Mutating an antibody against a Streptomyces nuclear transport factor 2 family protein

Our target is this Streptomyces protein of the nuclear transport factor 2 family, possibly just one domain of it: MSDAVLPDWFAHALEGFTAGDMERFVKIYHPDAVHEFPIGPAPAPERLEGREAIGEYLKSVPERGKFDAIDVLSVRDMGSNPQAEGELVIEAQGRGAFHDGTPFETRYVWFVKHQDRQVRNFREYVTLRLSELPD

We start from this antibody Fv: VH: QVQLVQSGSELKKPGASVRISCKASGYTDKFSVTNWVRQAPGQGLEWMGWIRVYDGKPTYAQAFTGRFVFSLDTSVNTAYLQINSLEAGDTAVYYCARIQFIFIIPLRYWGQGTLVTVSS VL: QSALTQPPSASGSPGQSVTISCTGTSSDIELYLYISWYQQHPGSAPKLIIYEFRKRRSGVPDRFSGSKSGNTASLTVSGLQAEDEADYYCSSWGEDNTFVFGGGTKLTVL

This is the structural model for those sequences.
């Protein structure tokens, strides 16, 4: 099975996420972009409107812990419309630890609408589980 | 490490109001929730609800949708529980508790508890 | 509003194992993946010891273990010690955006 290739601008930004450089990831959003969590844990925001709100959320992530890796499992390119707006569907998984040493694992499905190398809509389905620590 | 420090015990008469504070310190996640939990003397734990730190949106358990008001002062990282029109049955220890992150719900961090005694 | 049932008490002698059950009424067995256990000594706040039904919080002795079967979660305390005498509560998701505690179990070390 052949998957599409993750665009360079998105892959580069994603590396910032694992390095704790959230500004790199925030910068790929269009100023009016929307980030959604349609099925997130109950305390989570359901929707973040605008790059400023998205940036506030994303910059809080490294304050809680550190990702050791985010692995892209698959990429599907859904094609472009006549205005060159594209859509990607991305499966990914992450692992890391909170600052107190508690390990975690994440699994993602991302629906990313993009234009001109900027994210216009990011729809994120995520599960997060605490990994068991060895005794 | 998050520490939650609650205000001191209160002795009140029926019909009065009380406000309990819960100040968070140490590493805190502004995208967290603060839970409130009641424990009447000799009884079990009872979840009252939570308040989302980032937007102040409360969620109350059904039994607590009246006289109980959650609020925040984010400038001092403090959550509040106000109980209006106190009744003798409100005598209990009230705990605040925080989840670690918005995607993980176990109540990892607990305050020391605040005893409210309501007597005539 | 409680949907989690625990025995009100349990007991064992030092060195024995004791198992405390937590039985829900929901047929949605995925809710039982999110069972957590709390220990509360007299005069103290509750303390999280187990999450995601079997995962031990950092610093909790390995004699505490969690399991589940169907709609019942279990906390097992092996090698029972005097300091294990406490109240134990399970918890899980309730309805959307809600949280549920079990009624609690008083564990006595004889």
């Amino acid at each position: 099975m052949s998957d599409a290739v993750l665009p360079d601008w998105f892959a580069h930004a994603l590396e910032g996420f694992t390095a704790g450089d959230m500004e790199r990831f925030v910068k790929i959003y269009h100023p009016d972009a929307v980030h959604e969590f349609p099925i997130g844990p109950a305390p989570a925001p359901e929707r973040l409107e605008g790059r400023e709100a998205i940036g506030e959320y994303l910059k809080s992530v490294p304050e809680r812990g550190k990702f050791d890796a985010i692995d892209v499992l698959s990429v599907r390119d859904m094609g472009s419309n006549p205005q060159a707006e594209g859509e990607l569907v991305i499966e990914a998984q992450g692992r890391g630890a909170f600052h107190d040493g508690t390990p975690f694992e994440t699994r993602y499905v991302w629906f990313v609408k993009h234009q001109d190398r900027q994210v216009r809509n990011f729809r994120e389905y995520v599960t997060l589980r605490l990994s068991e620590l060895p005794d | 490490q998050v520490q939650l420090v609650q205000s001191g015990s209160e002795l009140k008469k029926p019909g009065a109001s009380v406000r309990i504070s819960c100040k968070a310190s140490g590493y805190t996640d502004k995208f967290s929730v603060t839970n409130w939990v009641r424990q009447a003397p000799g009884q079990g734990l009872e979840w009252m609800g939570w308040i989302r730190v980032y937007d102040g949106k409360p969620t109350y358990a059904q039994a607590f949708t009246g006289r109980f008001v959650f609020s925040l002062d984010t400038s001092v990282n403090t959550a509040y529980l106000q109980i209006n029109s106190l009744e003798a049955g409100d005598t209990a220890v009230y705990y605040c508790a925080r989840i670690q992150f918005i995607f993980i719900i176990p109540l990892r961090y607990w305050g020391q508890g605040t005893l409210v005694t309501v007597s005539s | 509003q409680s949907a989690l049932t625990q025995p009100p008490s349990a007991s064992g002698s030092p060195g024995q194992s004791v198992t405390i059950s937590c039985t829900g009424t929901s047929s949605d067995i995925e809710l039982y993946l999110y069972i957590s256990w709390y220990q509360q000594h007299p005069g103290s706040a509750p303390k999280l010891i187990i999450y995601e039904f079997r995962k031990r919080r950092s610093g909790v002795p390995d004699r505490f273990s969690g399991s589940k079967s169907g709609n019942t979660a279990s906390l097992t305390v092996s090698g029972l010690q005097a300091e294990d005498e406490a109240d134990y509560y399970c918890s899980s998701w309730g309805e959307d955006n809600t949280f549920v505690f079990g009624g609690g179990t008083k564990l006595t070390v004889l």

The site takes in a proline-rich loop from P41 to E46, a helical stretch from E56 to R64, and a patch around F98, L128 and L130. Antibody residues carry HC or LC for heavy or light chain, numbered sequentially along each chain; unlabelled residues are the target's. Every structure and outcome here is computed, not measured.

1. We begin with HC F101W and LC L33D/S58D. HC F101, in CDR-H3, rests against R64 and F98, while neither LC residue has a steady contact. Checked in silico, this looks like a wash. The tryptophan trades F98 for L128, LC D58 reaches L133, and HC R52 loses its salt bridge to E46. Gains and losses may cancel, and we keep the starting design.

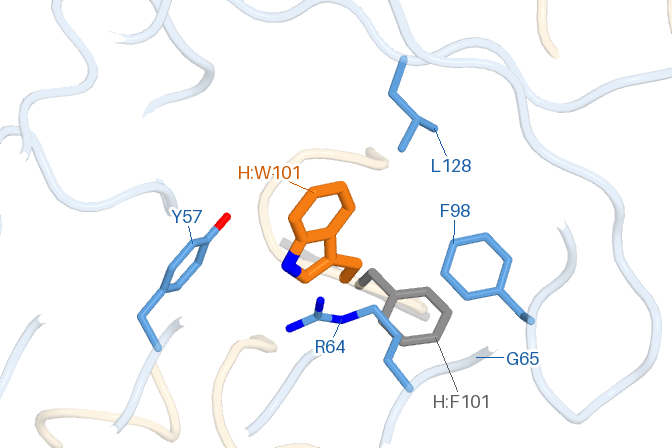
HC F101W near R64, F98 and L128, with the old side chain gray, the new one orange and target residues blue. Only one of the repeated predictions is pictured each time, with dashes for its possible hydrogen bonds; the text follows the consensus of the predictions, so the two can differ.

2. Next is HC R52Y. This CDR-H2 arginine touches P43, hydrogen-bonds to the A44 backbone and pairs with E46. Carrying tyrosine, the binder is predicted to be impaired. The model cannot place it reliably, but losing a positive charge beside E46 is a plausible cause.

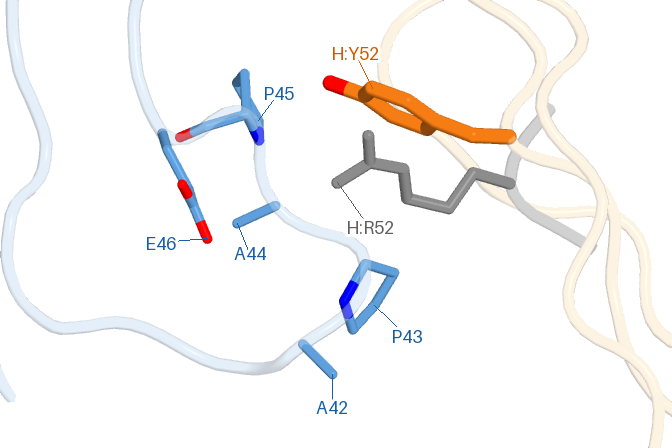
HC R52Y beside P43, A44 and E46.

3. Now take HC F101Y/I102R. HC F101 contacts R64 and F98, and HC I102 lies against A44 and Y57. The thing to know about this pair is that it weakens the predicted interaction. No dependable pose emerges. Arginine may suit the isoleucine's nonpolar surroundings poorly, though we cannot separate the mutations.

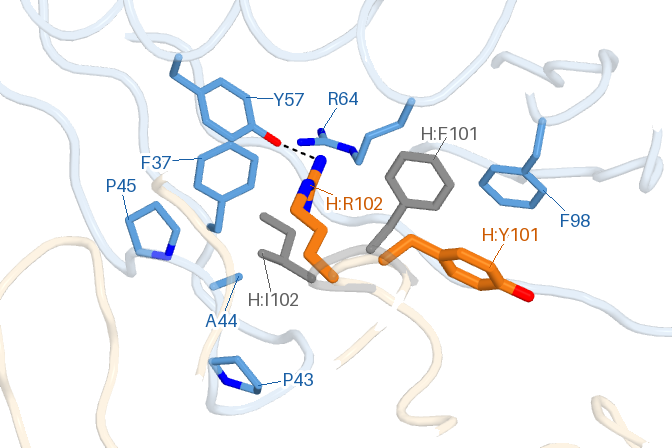
HC F101Y/I102R among A44, Y57, R64 and F98.

4. HC F31M replaces a CDR-H1 ring that sits against E56 and Y57. In silico, it looks like a downgrade. The placement is uncertain, but a flexible methionine may cover this helical surface less well than a flat ring.

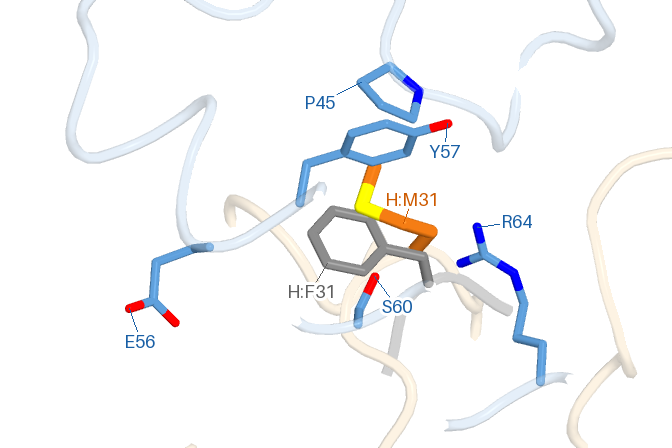
HC F31M facing E56 and Y57.

5. LC E95S changes a CDR-L3 glutamate with no steady target contact. With serine, predicted binding improves, and this becomes the best design so far. The serine makes no lasting contact either, but the pose shifts and HC R108 loses its salt bridge to D100. These contacts do not explain the gain.

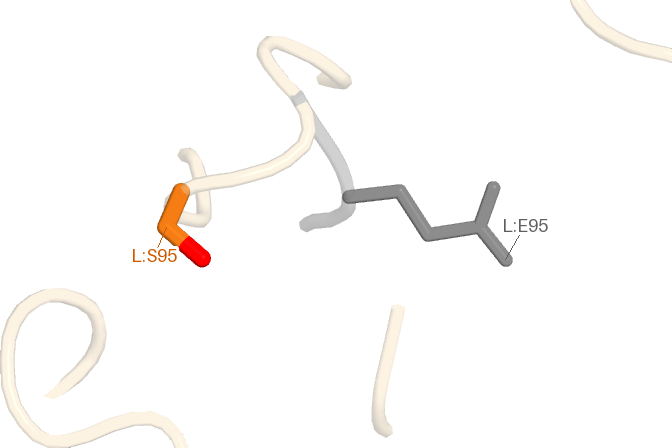
LC E95S in superposed models, with no target residue close enough to draw.

6. On that background we try HC K30Q/F31E and LC N97Y. HC K30 now pairs with E56, HC F31 touches P45, E56, Y57 and S60, and LC N97 meets A42. Together, the mutations greatly weaken the modelled interaction, leaving no trustworthy pose. Removing a positive charge and adding a negative one beside E56 could be responsible, although the LC tyrosine may contribute.

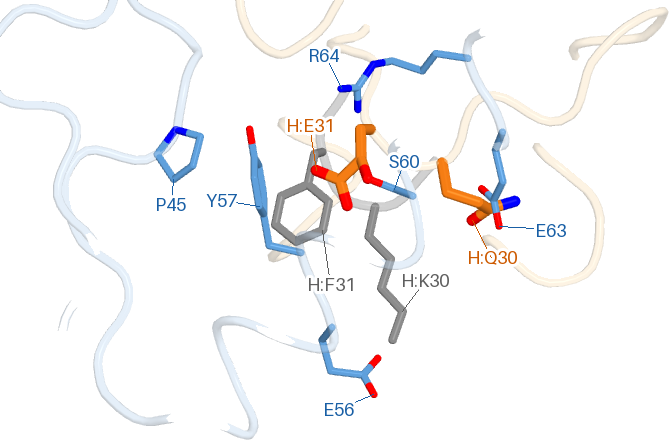
HC K30Q/F31E near P45, E56, Y57 and S60.

7. HC F101N/I105L alters two CDR-H3 residues, which contact F98 and P43 respectively. The computed result looks like a wash, so we carry neither forward. The asparagine leans on R64 instead, the leucine still meets P43, and HC R108 regains D100. A ring at HC 101 seems dispensable here.

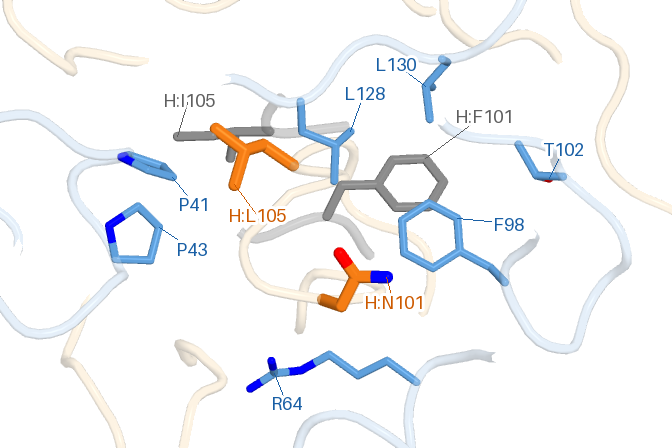
HC F101N/I105L with P43, R64 and F98.

8. Consider HC F31S/F101I with LC N97V. The old residues touch, in order, the surface around Y57, the ring of F98, and A42. Carrying all three mutations, the binder is predicted to be severely impaired, and its position is unresolved. Losing the HC F31 ring is again a suspect, though it is not isolated here.

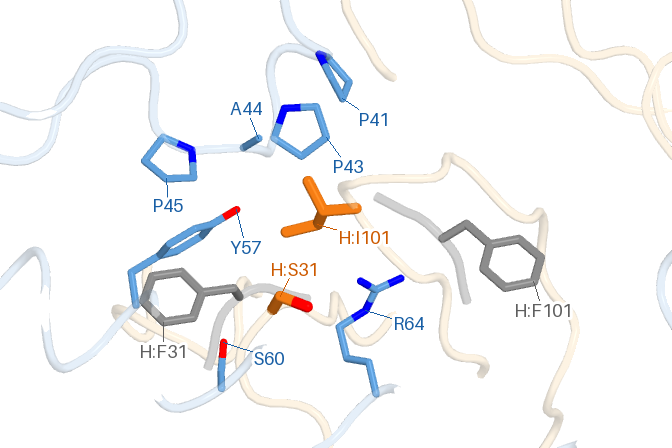
HC F31S/F101I near P45, Y57, S60 and R64.

9. HC F101N returns, now with LC I29V/K55F. HC F101 touches F98, LC I29 has no steady contact, and LC K55, in CDR-L2, hydrogen-bonds to the L130 backbone. This combination strengthens the predicted interaction, and we keep all three. LC F55 spreads across L130, S131 and E132, HC N101 meets both R64 and F98, and HC I102 reaches R64. LC V29 stays out of contact. The new ring's packing may help, but the credit belongs to the set.

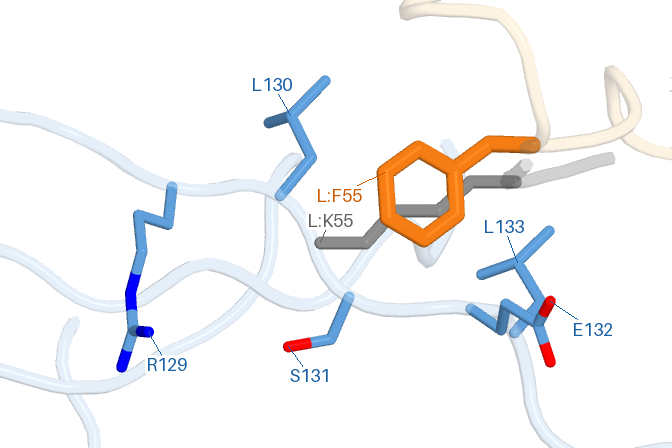
LC K55F alongside L130, S131 and E132.

10. Next come HC D29W/R52S and LC R54K. HC D29 forms a salt bridge with R64, though it lies near the like-charged E63. HC R52 holds the P43 to E46 stretch, and LC R54 only grazes L130. In silico, this looks like a large downgrade, with no reliable pose. Giving up the charged partners of R64 and E46 is a likely reason.

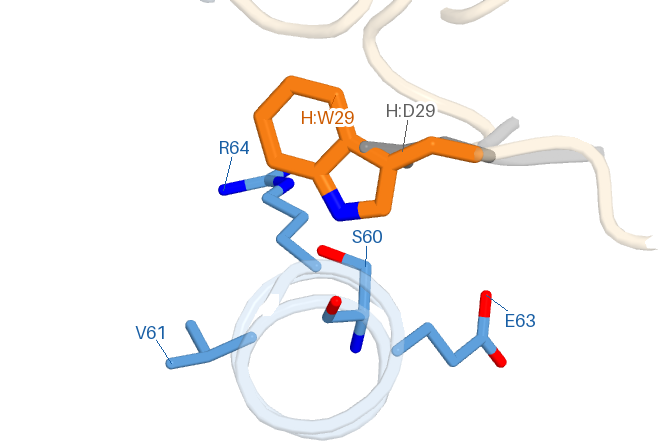
HC D29W in superposed models, near E63 and R64.

11. HC D29T/W50Y/R52Y changes those same two charged residues, plus the CDR-H2 tryptophan lying against A42 and P43. Relative to the best design so far, predicted binding is badly impaired. The model settles on no convincing arrangement. The same charges are missing, and the smaller ring at HC 50 may also cover the loop less well.

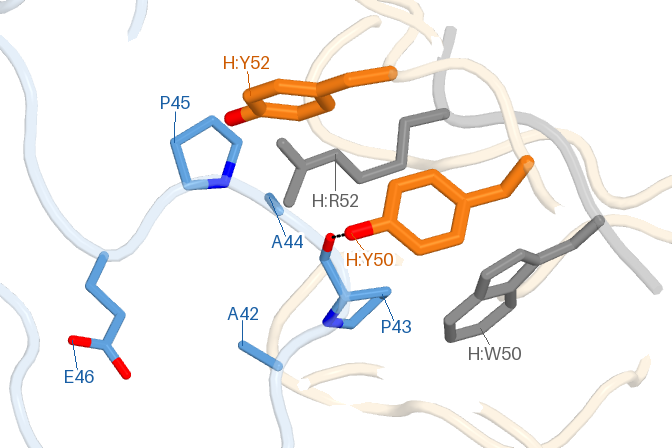
HC W50Y/R52Y along A42, P43, A44 and E46.

12. HC N101W replaces the asparagine that touches R64 and F98. The thing to know is that it sharply weakens the computed interaction, and the complex cannot be modelled with confidence. Yet tryptophan was tolerated in variant 1, among different mutations. What fits here apparently depends on the rest of the binder.

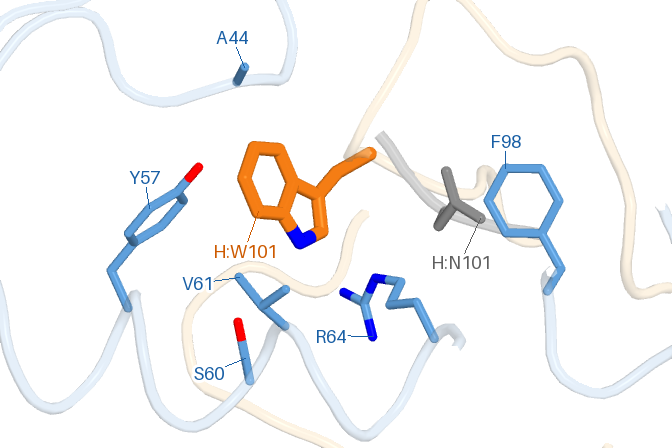
HC N101W near Y57, R64 and F98.

13. Now we try HC S32T/I104L. HC S32, in CDR-H1, has no steady contact, while HC I104, in CDR-H3, lies against F98 and L130. Checked in silico, the pair looks like an upgrade, and we carry both forward. The leucine keeps the same partners, and the threonine still makes no steady contact. Framework residue LC Y51 gains packing against T102, while LC F55 lets go of E132. A subtly better fit is plausible, though neither mutation is tested alone.

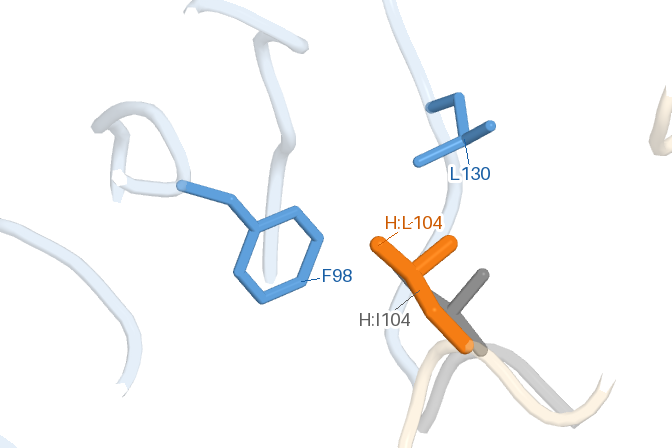
HC I104L against F98 and L130.

14. HC N101L puts a nonpolar side chain of similar size where asparagine meets R64 and F98. With it, the binder is predicted to be much impaired. Leucine retains only F98, and the pose shifts. HC Y27 gains contact with E63, but hydrogen bonds from HC T28 to E63 and from LC Y51 to T102 disappear. The cost may come from that wider rearrangement.

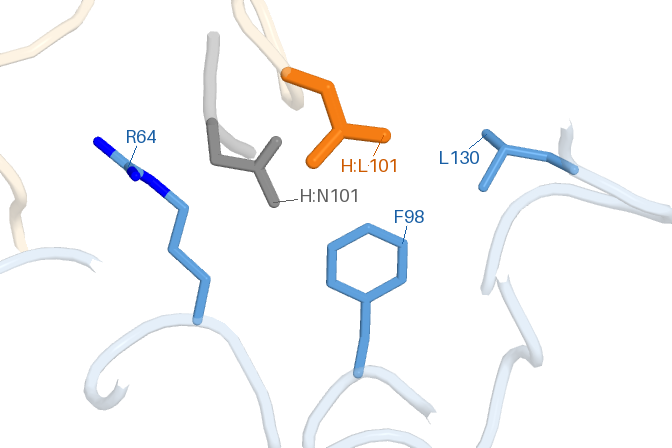
HC N101L with R64, F98 and L130.

15. HC N101G removes that side chain, which contacts R64 and F98, altogether. It greatly weakens the modelled interaction. Glycine just brushes R64, and hydrogen bonds from HC T28 to E63 and from HC Q100 to D100 are lost, though HC K57 gains a salt bridge to E46. Lost packing and a looser loop could both contribute.

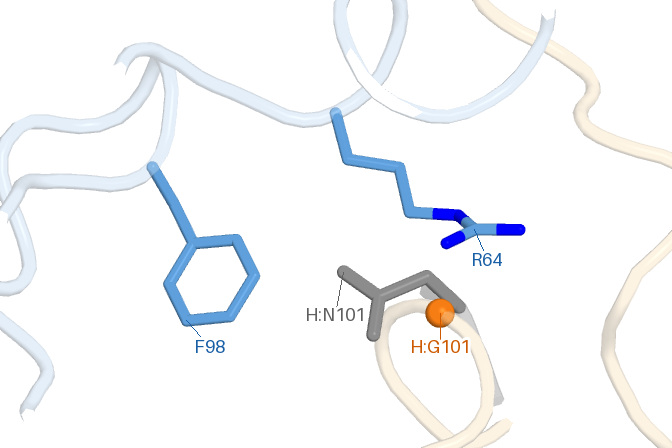
HC N101G beside R64 and F98.

16. HC K30L replaces the lysine that pairs with E56. In silico, it looks like a large downgrade. Leucine finds no steady partner, and added packing elsewhere, including HC F31 against S60, does not compensate. That suggests the salt bridge matters.

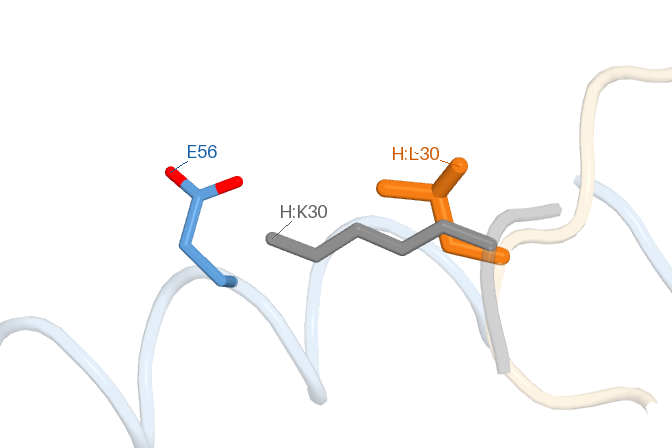
HC K30L opposite E56.

The best design overall is variant 13, which carries HC S32T/F101N/I104L and LC I29V/K55F/E95S. It has a confidently modelled interface and is predicted to bind far better than the start.

Here is its sequence: VH: QVQLVQSGSELKKPGASVRISCKASGYTDKFTVTNWVRQAPGQGLEWMGWIRVYDGKPTYAQAFTGRFVFSLDTSVNTAYLQINSLEAGDTAVYYCARIQNIFLIPLRYWGQGTLVTVSS VL: QSALTQPPSASGSPGQSVTISCTGTSSDVELYLYISWYQQHPGSAPKLIIYEFRFRRSGVPDRFSGSKSGNTASLTVSGLQAEDEADYYCSSWGSDNTFVFGGGTKLTVL

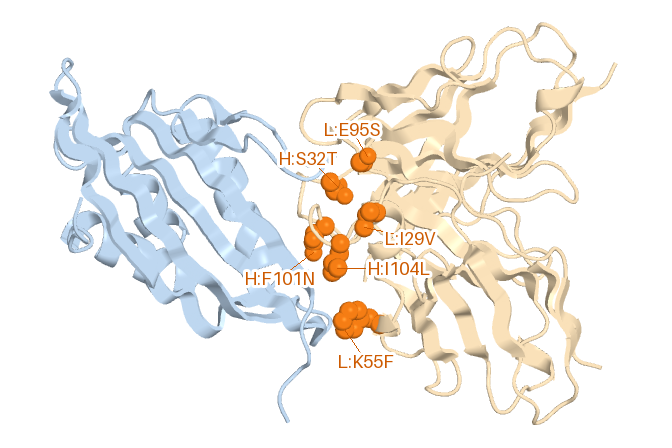
The final complex, with the target pale blue, the binder pale orange and side chains that differ from the start as orange spheres.

So what does this target want? The predictions favor complementary charges: HC K30 for E56, HC R52 for E46 and, on evidence only from combined mutations, HC D29 for R64. They favor an aromatic HC F31 against P45, E56 and Y57, with HC W50 covering A42 and P43. Nonpolar CDR-H3 side chains carry much of the remaining interface: HC I102 at A44 and Y57, HC F103 at P41 and L128, and HC L104 at F98 and L130, with LC F55 also against L130.

In the final setting, the predictions favor asparagine at HC 101, against R64 and F98, over leucine, glycine or tryptophan. They argue against neutralizing the paired charges or removing the HC F31 ring. They also favor serine over glutamate at LC 95, a reminder that a residue can matter without steadily touching the target.